# Fitting an antibody to a Burkholderiaceae RRM domain

A protein surface built from helices and loops poses a mixed chemical problem. Its aromatic and aliphatic groups offer area to bury, but they lie among charges and backbone groups that need new partners when water is displaced. The site considered here, on an RRM domain-containing protein from Burkholderiaceae, is of this kind, and the binder is an antibody Fv. All structures and binding effects described below are computed predictions, not measurements.

Target sequence: MGELWIGNVEADVTPEEIKAFLGKYGLPPFDAIQYVPGSGDRPAVILTYENIDADTLRTFQPRIHNLFWKNRSIVVQVVPTRSEN

Starting heavy and light chains: VH: DVQLQESGPSLVKPSQTLSLTCSVTGDSISLDFWSWIRKFPGNRLEYMGYVNSDGSPGYNPSLKSRISITRDTSKNQYYLDLNSVTTEDTATYYCANFASEYWGQGTLVTVSA VL: DIVLTQSPATLSVTPGNSVSLSCRASQSLGIFLHWYQQKSHESPRLLIKYGKYLSSGIPSRFRGRGRGTRFRLSINSVETEDFGMYFCQQAKGDHATFGGGTKLEIK

A model of the two together, with the target as the first chain:
């Protein structure tokens, strides 16, 4: 299980739009999405992948980090797990 | 609908550069990854490389010394240049998006003296 | 380099029977393996994504399973339009590679 943080997304972005976008870059559909509360004018989401670990997500992160999407340059980070200390 | 079309020479002499164009309609090339794949006689497929939506390429290590994949977003086209070809580069060349949902029809390129 | 080994190289089948094609990876792919069909004089067609998800428009008689280093493509009740080449492709990282293919032919 791994989690992907995507910041500076468009405020009205839908789960379906995110799945379509990430699919272009080789990521399967995420299993869960959380919209980050209190992200202000830089909205963010956390995506959960039940069948992809954090190390594997790190190989995809450079493909999508800093891409221009929906009029914003997105910020992509792999969420650390406790087992990654 | 997204459509891809390869164009370029069907015959190239050894030691020359093979240059192909993929024309994309129905979507902007700045919104996706775009790939080149080739199929050799005998049905072996080889992934050659891609160009990212930001213009940065990634290449098959076996080709890295002689391949270039570039794009022109104003023409909605991306390109393959393969230098110093030999008869072993004879293949059908395909363009496709990275997720491989859209493919061109393929173009046979023969390398022969 | 990730090496993909497909077996068998050729598989002869009478239409109506079921078959299973194998793809083995030299290192773990997780779920990042795709299956393609290529018929004579056609471009490759994506069948299965991420080991198990049917691509759009692919009949349900196609089924992918497996993860890690061992993957299978099953075709339940083979139809005459299914004959052709089948390739697996690893999609882990920036550089994809293909298996050598399995030819599915009429018995």
């Amino acid at each position: 299980m791994g989690e992907l943080w995507i910041g500076n997304v468009e405020a009205d972005v839908t789960p379906e739009e995110i799945k379509a976008f990430l699919g272009k870059y080789g990521l399967p559909p995420f299993d869960a999405i959380q919209y980050v509360p209190g992200s202000g004018d830089r909205p963010a989401v956390i995506l959960t992948y039940e069948n992809i670990d954090a190390d594997t997500l790190r190989t995809f992160q450079p493909r999508i980090h800093n891409l221009f999407w929906k009029n914003r340059s997105i910020v992509v980070q792999v969420v650390p797990t406790r087992s990654e200390n | 609908d997204v459509q891809l079309q390869e164009s370029g020479p069907s015959l190239v002499k050894p030691s020359q550069t093979l240059s192909l164009t993929c024309s994309v309609t129905g979507d902007s090339i700045s919104l996706d990854f775009w790939s080149w794949i080739r199929k050799f006689p005998g049905n072996r497929l080889e992934y050659m490389g891609y160009v990212n939506s930001d213009g940065s390429p990634g290449y098959n290590p076996s080709l890295k010394s002689r391949i270039s994949i570039t794009r022109d977003t104003s023409k909605n086209q991306y390109y393959l240049d393969l230098n110093s070809v030999t008869t072993e580069d004879t293949a059908t060349y395909y363009c496709a998006n990275f997720a491989s949902e859209y493919w061109g029809q393929g173009t046979l390129v023969t390398v022969s003296a | 380099d990730i090496v993909l080994t497909q077996s068998p190289a050729t598989l002869s089948v009478t239409p109506g029977n079921s078959v299973s094609l194998s793809c083995r990876a030299s290192q773990s792919l997780g779920i990042f393996l795709h299956w393609y069909q290529q018929k004579s004089h056609e471009s490759p067609r994506l069948l299965i994504k991420y080991g198990k998800y049917l691509s759009s428009g692919i009949p349900s008689r196609f089924r992918g399973r497996g993860r890690g280093t061992r993957f299978r493509l099953s075709i339940n009740s083979v139809e005459t339009e299914d004959f052709g080449m089948y390739f697996c492709q690893q999609a882990k990282g920036d550089h994809a590679t293909f298996g050598g293919g399995t030819k599915l032919e009429i018995k």

Residues are numbered sequentially along each chain, not by an antibody convention. Each variant is compared with the baseline, the best design up to that point. The first baseline is the starting Fv, which cannot be placed on the target with confidence.

## Heavy S53->P

Heavy S53->P, in CDR-H2, is predicted to bind worse. Proline removes a hydroxyl and a backbone NH and restricts the shape of the loop. Any of these could matter, but neither design has a dependable pose from which to tell. Serine stays.

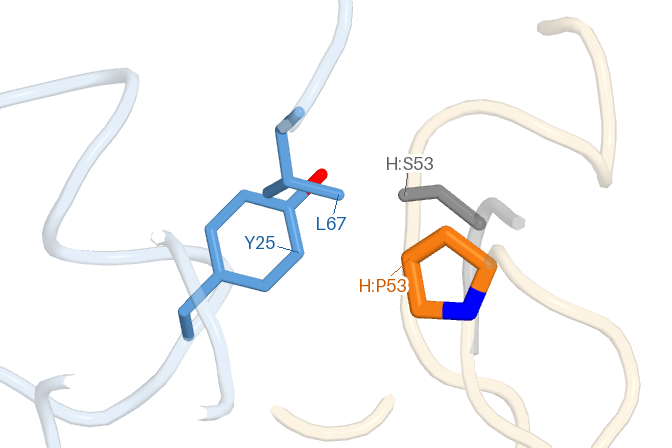
Heavy S53->P is shown with the old side chain in gray, the new one in orange, and target Y25 and L67 in blue. Throughout, dashed lines are the polar contacts of just the one model drawn; some don't hold up in repeat predictions, and the text doesn't count them.

## Heavy L31->A

Heavy L31->A gives a predicted loss and is set aside. The substitution trims a branched CDR-H1 side chain to a methyl group. With the binding geometry uncertain before and after, no particular contact accounts for the result.

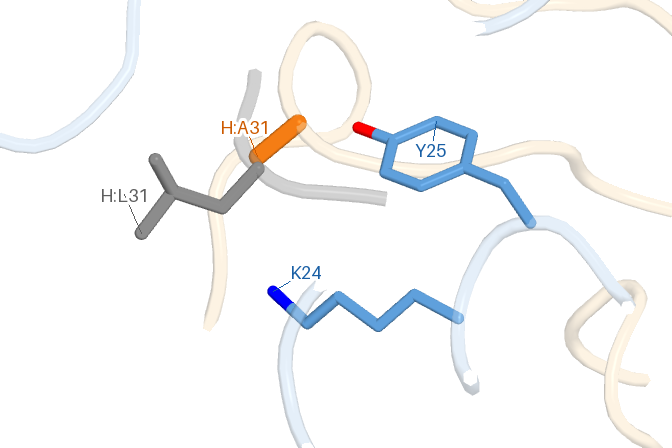
Heavy L31->A is shown with target K24 and Y25.

## Heavy N52->I

With heavy N52->I, predicted affinity is lower. A CDR-H2 amide that can donate and accept hydrogen bonds becomes a hydrocarbon that can do neither. The complex is still too poorly defined to supply an explanation, and the starting design remains the baseline.

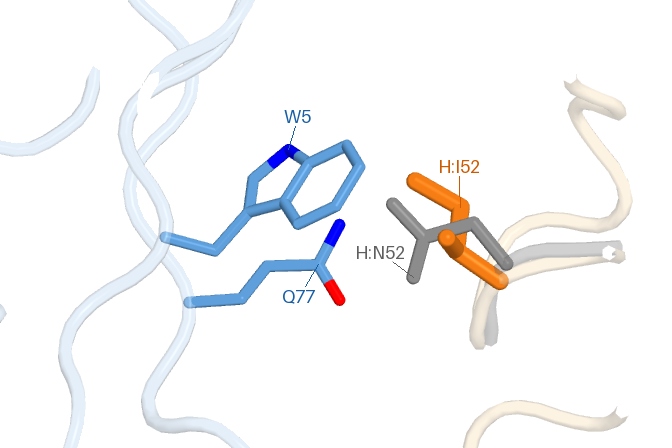
Heavy N52->I is shown with target W5 and Q77, the old binder superimposed on the variant's pose.

## Light G93->T

Light G93->T, in CDR-L3, is predicted to strengthen binding, and the Fv now takes a well-defined position on the target. The threonine only grazes target R63, which seems too little to explain the change. Because glycine is unusually flexible, one plausible reading is that threonine steadies the loop, where the adjacent light D94 forms a salt bridge with the same arginine. This variant becomes the baseline.

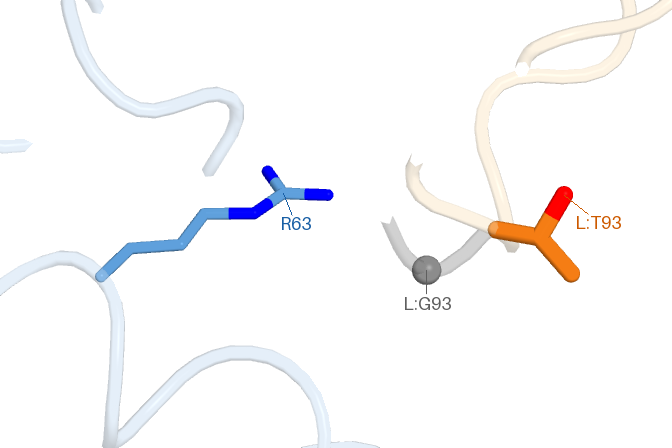
Light G93->T is shown with target R63.

## Heavy N52->Y + light I31->L + light Y50->L

Heavy N52->Y + light I31->L + light Y50->L brings a large predicted loss, and the pose is no longer reliable. In the baseline, heavy N52 brushes target Y25 and R63, while light I31 in CDR-L1 rests against target P28 and I52. Light Y50 in CDR-L2 lies along target G26, L27 and P28 and hydrogen-bonds to the backbone of G26 and L27.

Leucine cannot reproduce those hydrogen bonds. That is a likely cost, although the added bulk at heavy 52 and the altered branching at light 31 may also contribute. None of the substitutions is kept.

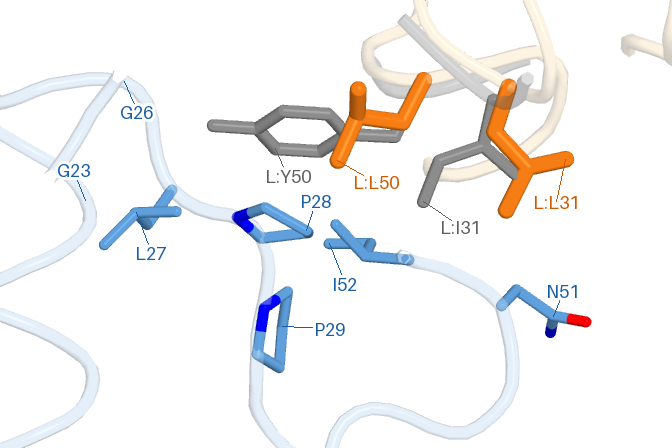
Light Y50->L and light I31->L are overlaid on the earlier pose, with target residues including G26, L27, P28 and I52.

## Heavy F98->W + light I31->S + light D94->F

The variant heavy F98->W + light I31->S + light D94->F is predicted to bind far worse, with no trustworthy placement on the target. Heavy F98, in CDR-H3, sits against target Y25 and R63, where the larger tryptophan may not fit. Serine at light 31 offers little hydrocarbon for target P28 and I52, and phenylalanine at light 94 cannot form the salt bridge to target R63. These possible costs cannot be separated, and the baseline stands.

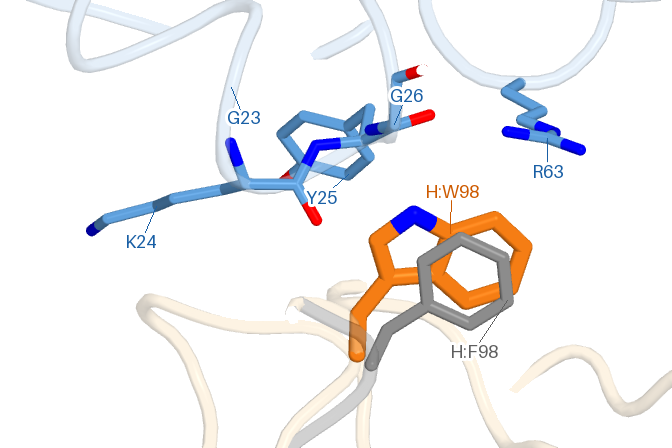
Heavy F98->W is overlaid on the earlier pose, with target G23, K24, Y25, G26 and R63.

## Light D94->N

Light D94->N leaves predicted affinity essentially unchanged. Its salt bridge to target R63 becomes a hydrogen bond from a neutral side chain of almost the same shape. This suggests that a well-placed polar partner serves the arginine about as well as a full negative charge. The baseline keeps aspartate.

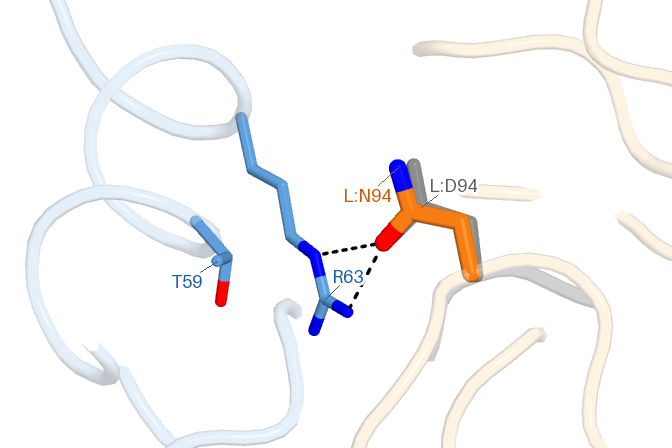
Light D94->N is shown with target T59 and R63.

## Heavy F33->M + heavy F98->H + light F32->R

Heavy F33->M + heavy F98->H + light F32->R is predicted to weaken binding greatly, and the pose becomes uncertain. In the baseline, heavy F33 of CDR-H1 joins heavy F98 against target Y25 and R63. Light F32 of CDR-L1 covers target P28, I52, T56 and F60.

Arginine would bring a charge into that largely nonpolar patch, while flexible methionine and polar histidine would alter the aromatic packing of the heavy chain. Any of them could be responsible, and all are discarded.

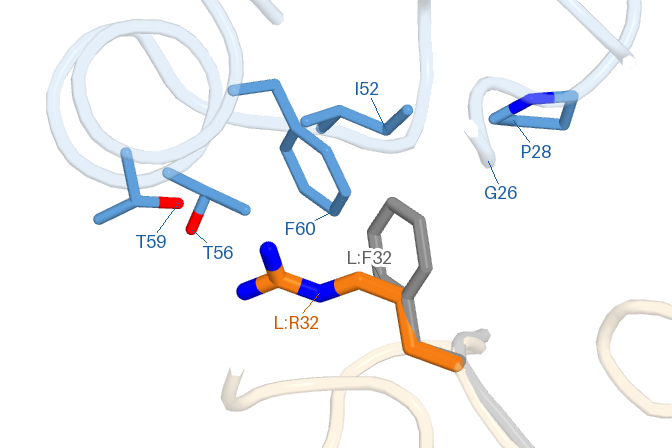
Light F32->R is overlaid on the earlier pose, with target residues including P28, I52, T56 and F60.

## Heavy S53->T

For heavy S53->T, the outcome is a predicted loss. The serine hydrogen-bonds to target Y25, whereas the threonine variant has no settled pose. Threonine retains a hydroxyl, so its extra methyl may crowd the site or turn that hydroxyl away. Taken with the proline result, this suggests a preference for a small, unbranched polar residue, and serine is retained.

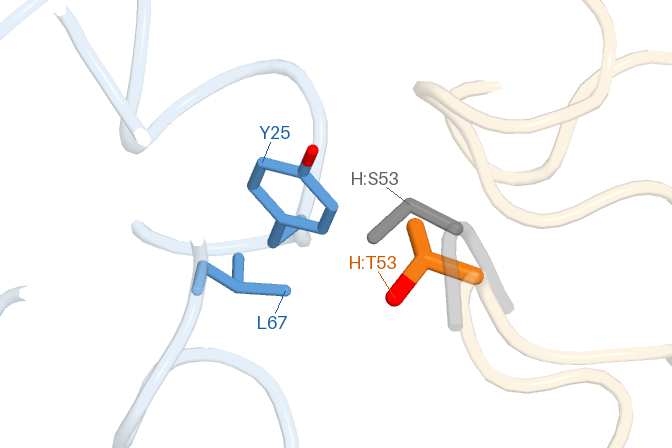
Heavy S53->T is shown with target Y25 and L67.

## Heavy P57->T + light G30->Q

With heavy P57->T + light G30->Q, predicted affinity is much higher. Light G30, in CDR-L1, makes no lasting contact, but glutamine reaches far enough to hydrogen-bond with target D53, including its backbone, and with target T56. Light Y53 in CDR-L2 also comes to rest on target P29.

Heavy 57, in CDR-H2, has no persistent contact as either proline or threonine. The new polar network is therefore the more visible explanation, but replacing a proline could help indirectly, and neither substitution is tested alone. Both enter the baseline.

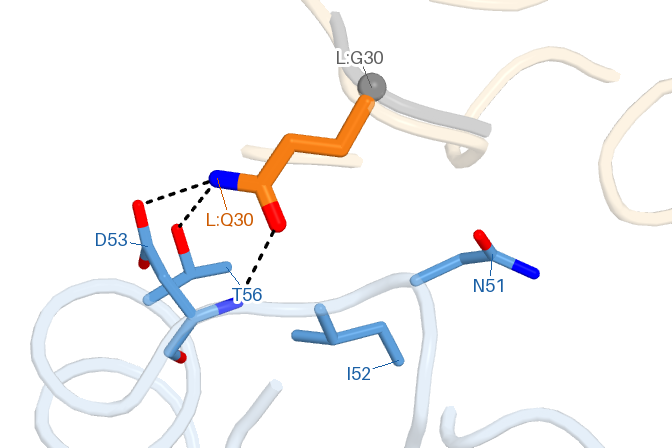
Light G30->Q is shown with target N51, I52, D53 and T56.

## Light F32->L

Light F32->L is predicted to bind better. Leucine keeps the contacts with target P28, I52 and F60 and gives up the one with target T56, while light Q30 gains packing against target D53. The patch apparently has no need of an aromatic ring, and a smaller hydrophobic group may let CDR-L1 settle more closely. Leucine is carried forward.

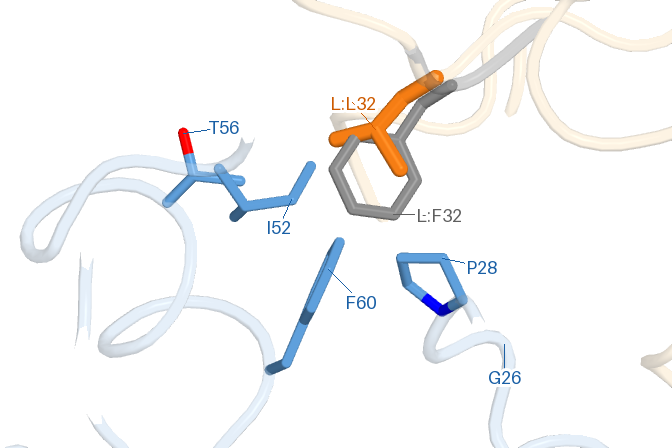
Light F32->L is shown with target G26, P28, I52, T56 and F60.

## Light Y50->R

Light Y50->R produces a large predicted loss. Arginine still lies against target P28 and P29, but it loses both the packing and the backbone hydrogen bonds at target G26 and L27. The disturbance spreads, as light I31 parts from target P28 and light Y53 from target P29.

Arginine has ample hydrogen-bond donors, so the likely deficit is geometric: tyrosine covers the loop with a rigid ring that also positions its hydroxyl. Tyrosine stays.

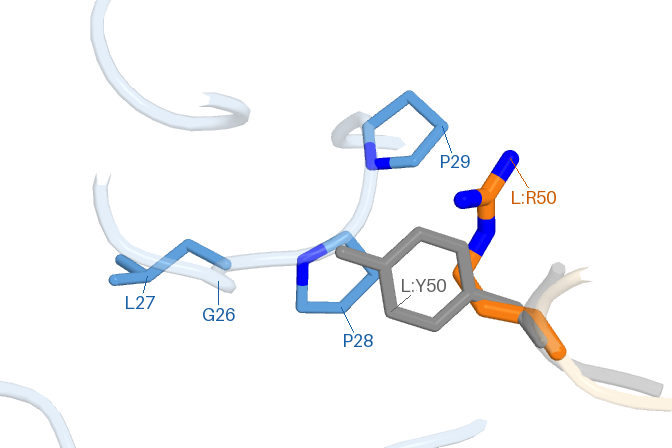
Light Y50->R is shown with target G26, L27, P28 and P29.

## Heavy F98->L + light I31->T + light D94->Y

For heavy F98->L + light I31->T + light D94->Y, predicted affinity is far lower. Heavy L98 keeps target Y25 but no longer reaches G26 or R63. Light T31 retains target N51 and loses the nonpolar P28 and I52. Light Y94 finds no stable contact to replace the salt bridge, and light Q30 stops packing against target D53.

Target R63 thus loses partners from both chains while the hydrophobic patch loses cover. The share of each substitution is unknown, and the baseline is unchanged.

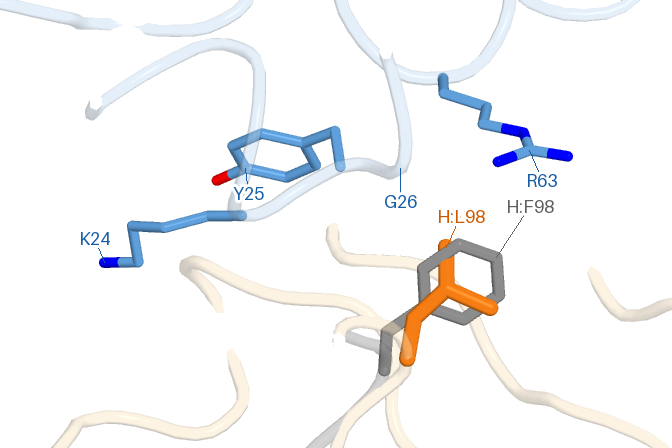
Heavy F98->L is shown with target K24, Y25, G26 and R63.

## Heavy F98->N + heavy A99->E

Heavy F98->N + heavy A99->E, both in CDR-H3, is predicted to weaken binding. Where phenylalanine sits against target Y25, G26 and R63, asparagine only skims these residues and K24. Heavy A99 has glancing contact with target G23 and K24, and glutamate rests more fully on G23.

In the light chain, Q30 loses its packing with target D53, as does L32 with target I52. The added contact seems not to repay the looser fit elsewhere, and the pair is dropped.

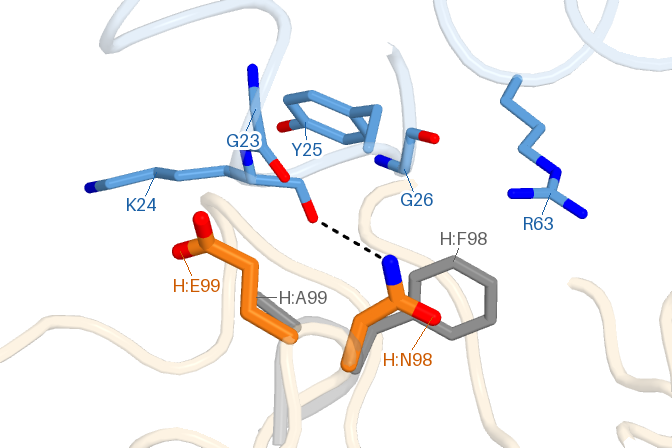
Heavy F98->N and heavy A99->E are shown with target G23, K24, Y25, G26 and R63.

## Heavy L31->D + heavy D32->N + light A96->P

Heavy L31->D + heavy D32->N + light A96->P yields a predicted gain. The backbone hydrogen bond at heavy 31 shifts from target Y25 to K24. Heavy N32 lies against target K24, whereas the aspartate only brushes K24 and Y25. Heavy N52 and S53 also gain packing against target Y25.

Light 96, in CDR-L3, makes no sustained contact in either form, though proline may stiffen the loop. The pattern suggests a better seating of CDR-H1 and CDR-H2, without showing which substitution causes it. All three are kept.

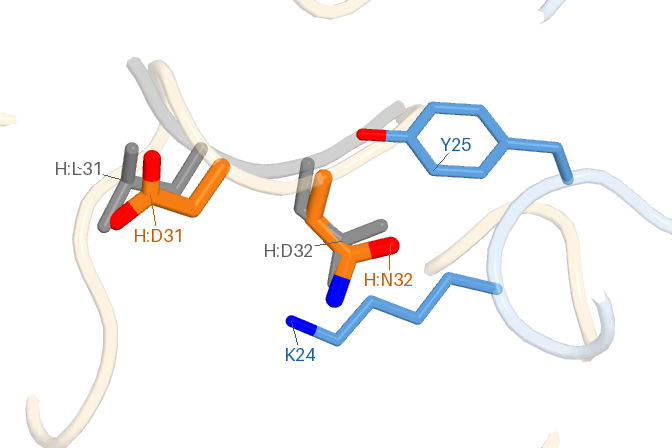
Heavy L31->D and heavy D32->N are shown with target K24 and Y25.

## The resulting design

This last variant is the best overall. It has a confidently modelled interface and is predicted to bind far better than the starting Fv. It carries heavy L31->D + D32->N + P57->T and light G30->Q + F32->L + G93->T + A96->P.

Final heavy and light chains: VH: DVQLQESGPSLVKPSQTLSLTCSVTGDSISDNFWSWIRKFPGNRLEYMGYVNSDGSTGYNPSLKSRISITRDTSKNQYYLDLNSVTTEDTATYYCANFASEYWGQGTLVTVSA VL: DIVLTQSPATLSVTPGNSVSLSCRASQSLQILLHWYQQKSHESPRLLIKYGKYLSSGIPSRFRGRGRGTRFRLSINSVETEDFGMYFCQQAKTDHPTFGGGTKLEIK

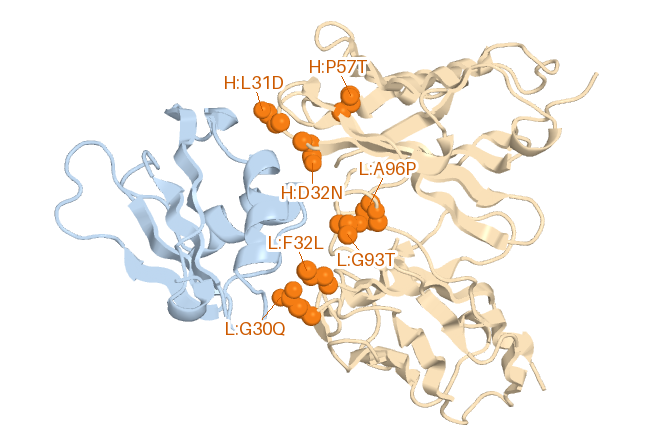
The whole final complex is shown with the target in pale blue, the binder in pale orange, and side chains that differ from the start as orange spheres.

## What this target wants from a binder

The predictions favor tyrosine at light 50, where it covers the target loop from G26 to P29 and hydrogen-bonds to its backbone. Beside it, they favor aliphatic side chains at light 31 and 32 over the patch formed by target P28, I52 and F60, with leucine preferred to phenylalanine at light 32. Polar groups line the edge: light Q30 meets target D53 and T56, and the untested framework residue light R67 hydrogen-bonds to target N51.

Around target Y25 and R63, the favored arrangement has phenylalanines at heavy 33 and 98 and the small polar residues heavy N52 and S53. Every variant that replaces heavy F98 is predicted to bind worse, although each carries other substitutions. Either aspartate or asparagine at light 94 can partner target R63, and threonine is preferred to glycine at light 93. Heavy D31 and N32 engage target K24, with support only as a group that includes light P96.

The clearest changes to avoid, on these predictions, are arginine at light 50 and threonine at heavy 53. Proline at heavy 53, isoleucine at heavy 52 and alanine at heavy 31 are also disfavored, at least in the starting design. The combined variants argue, less directly, against a charge at light 32, small polar groups at light 31 and aromatic rings at light 94.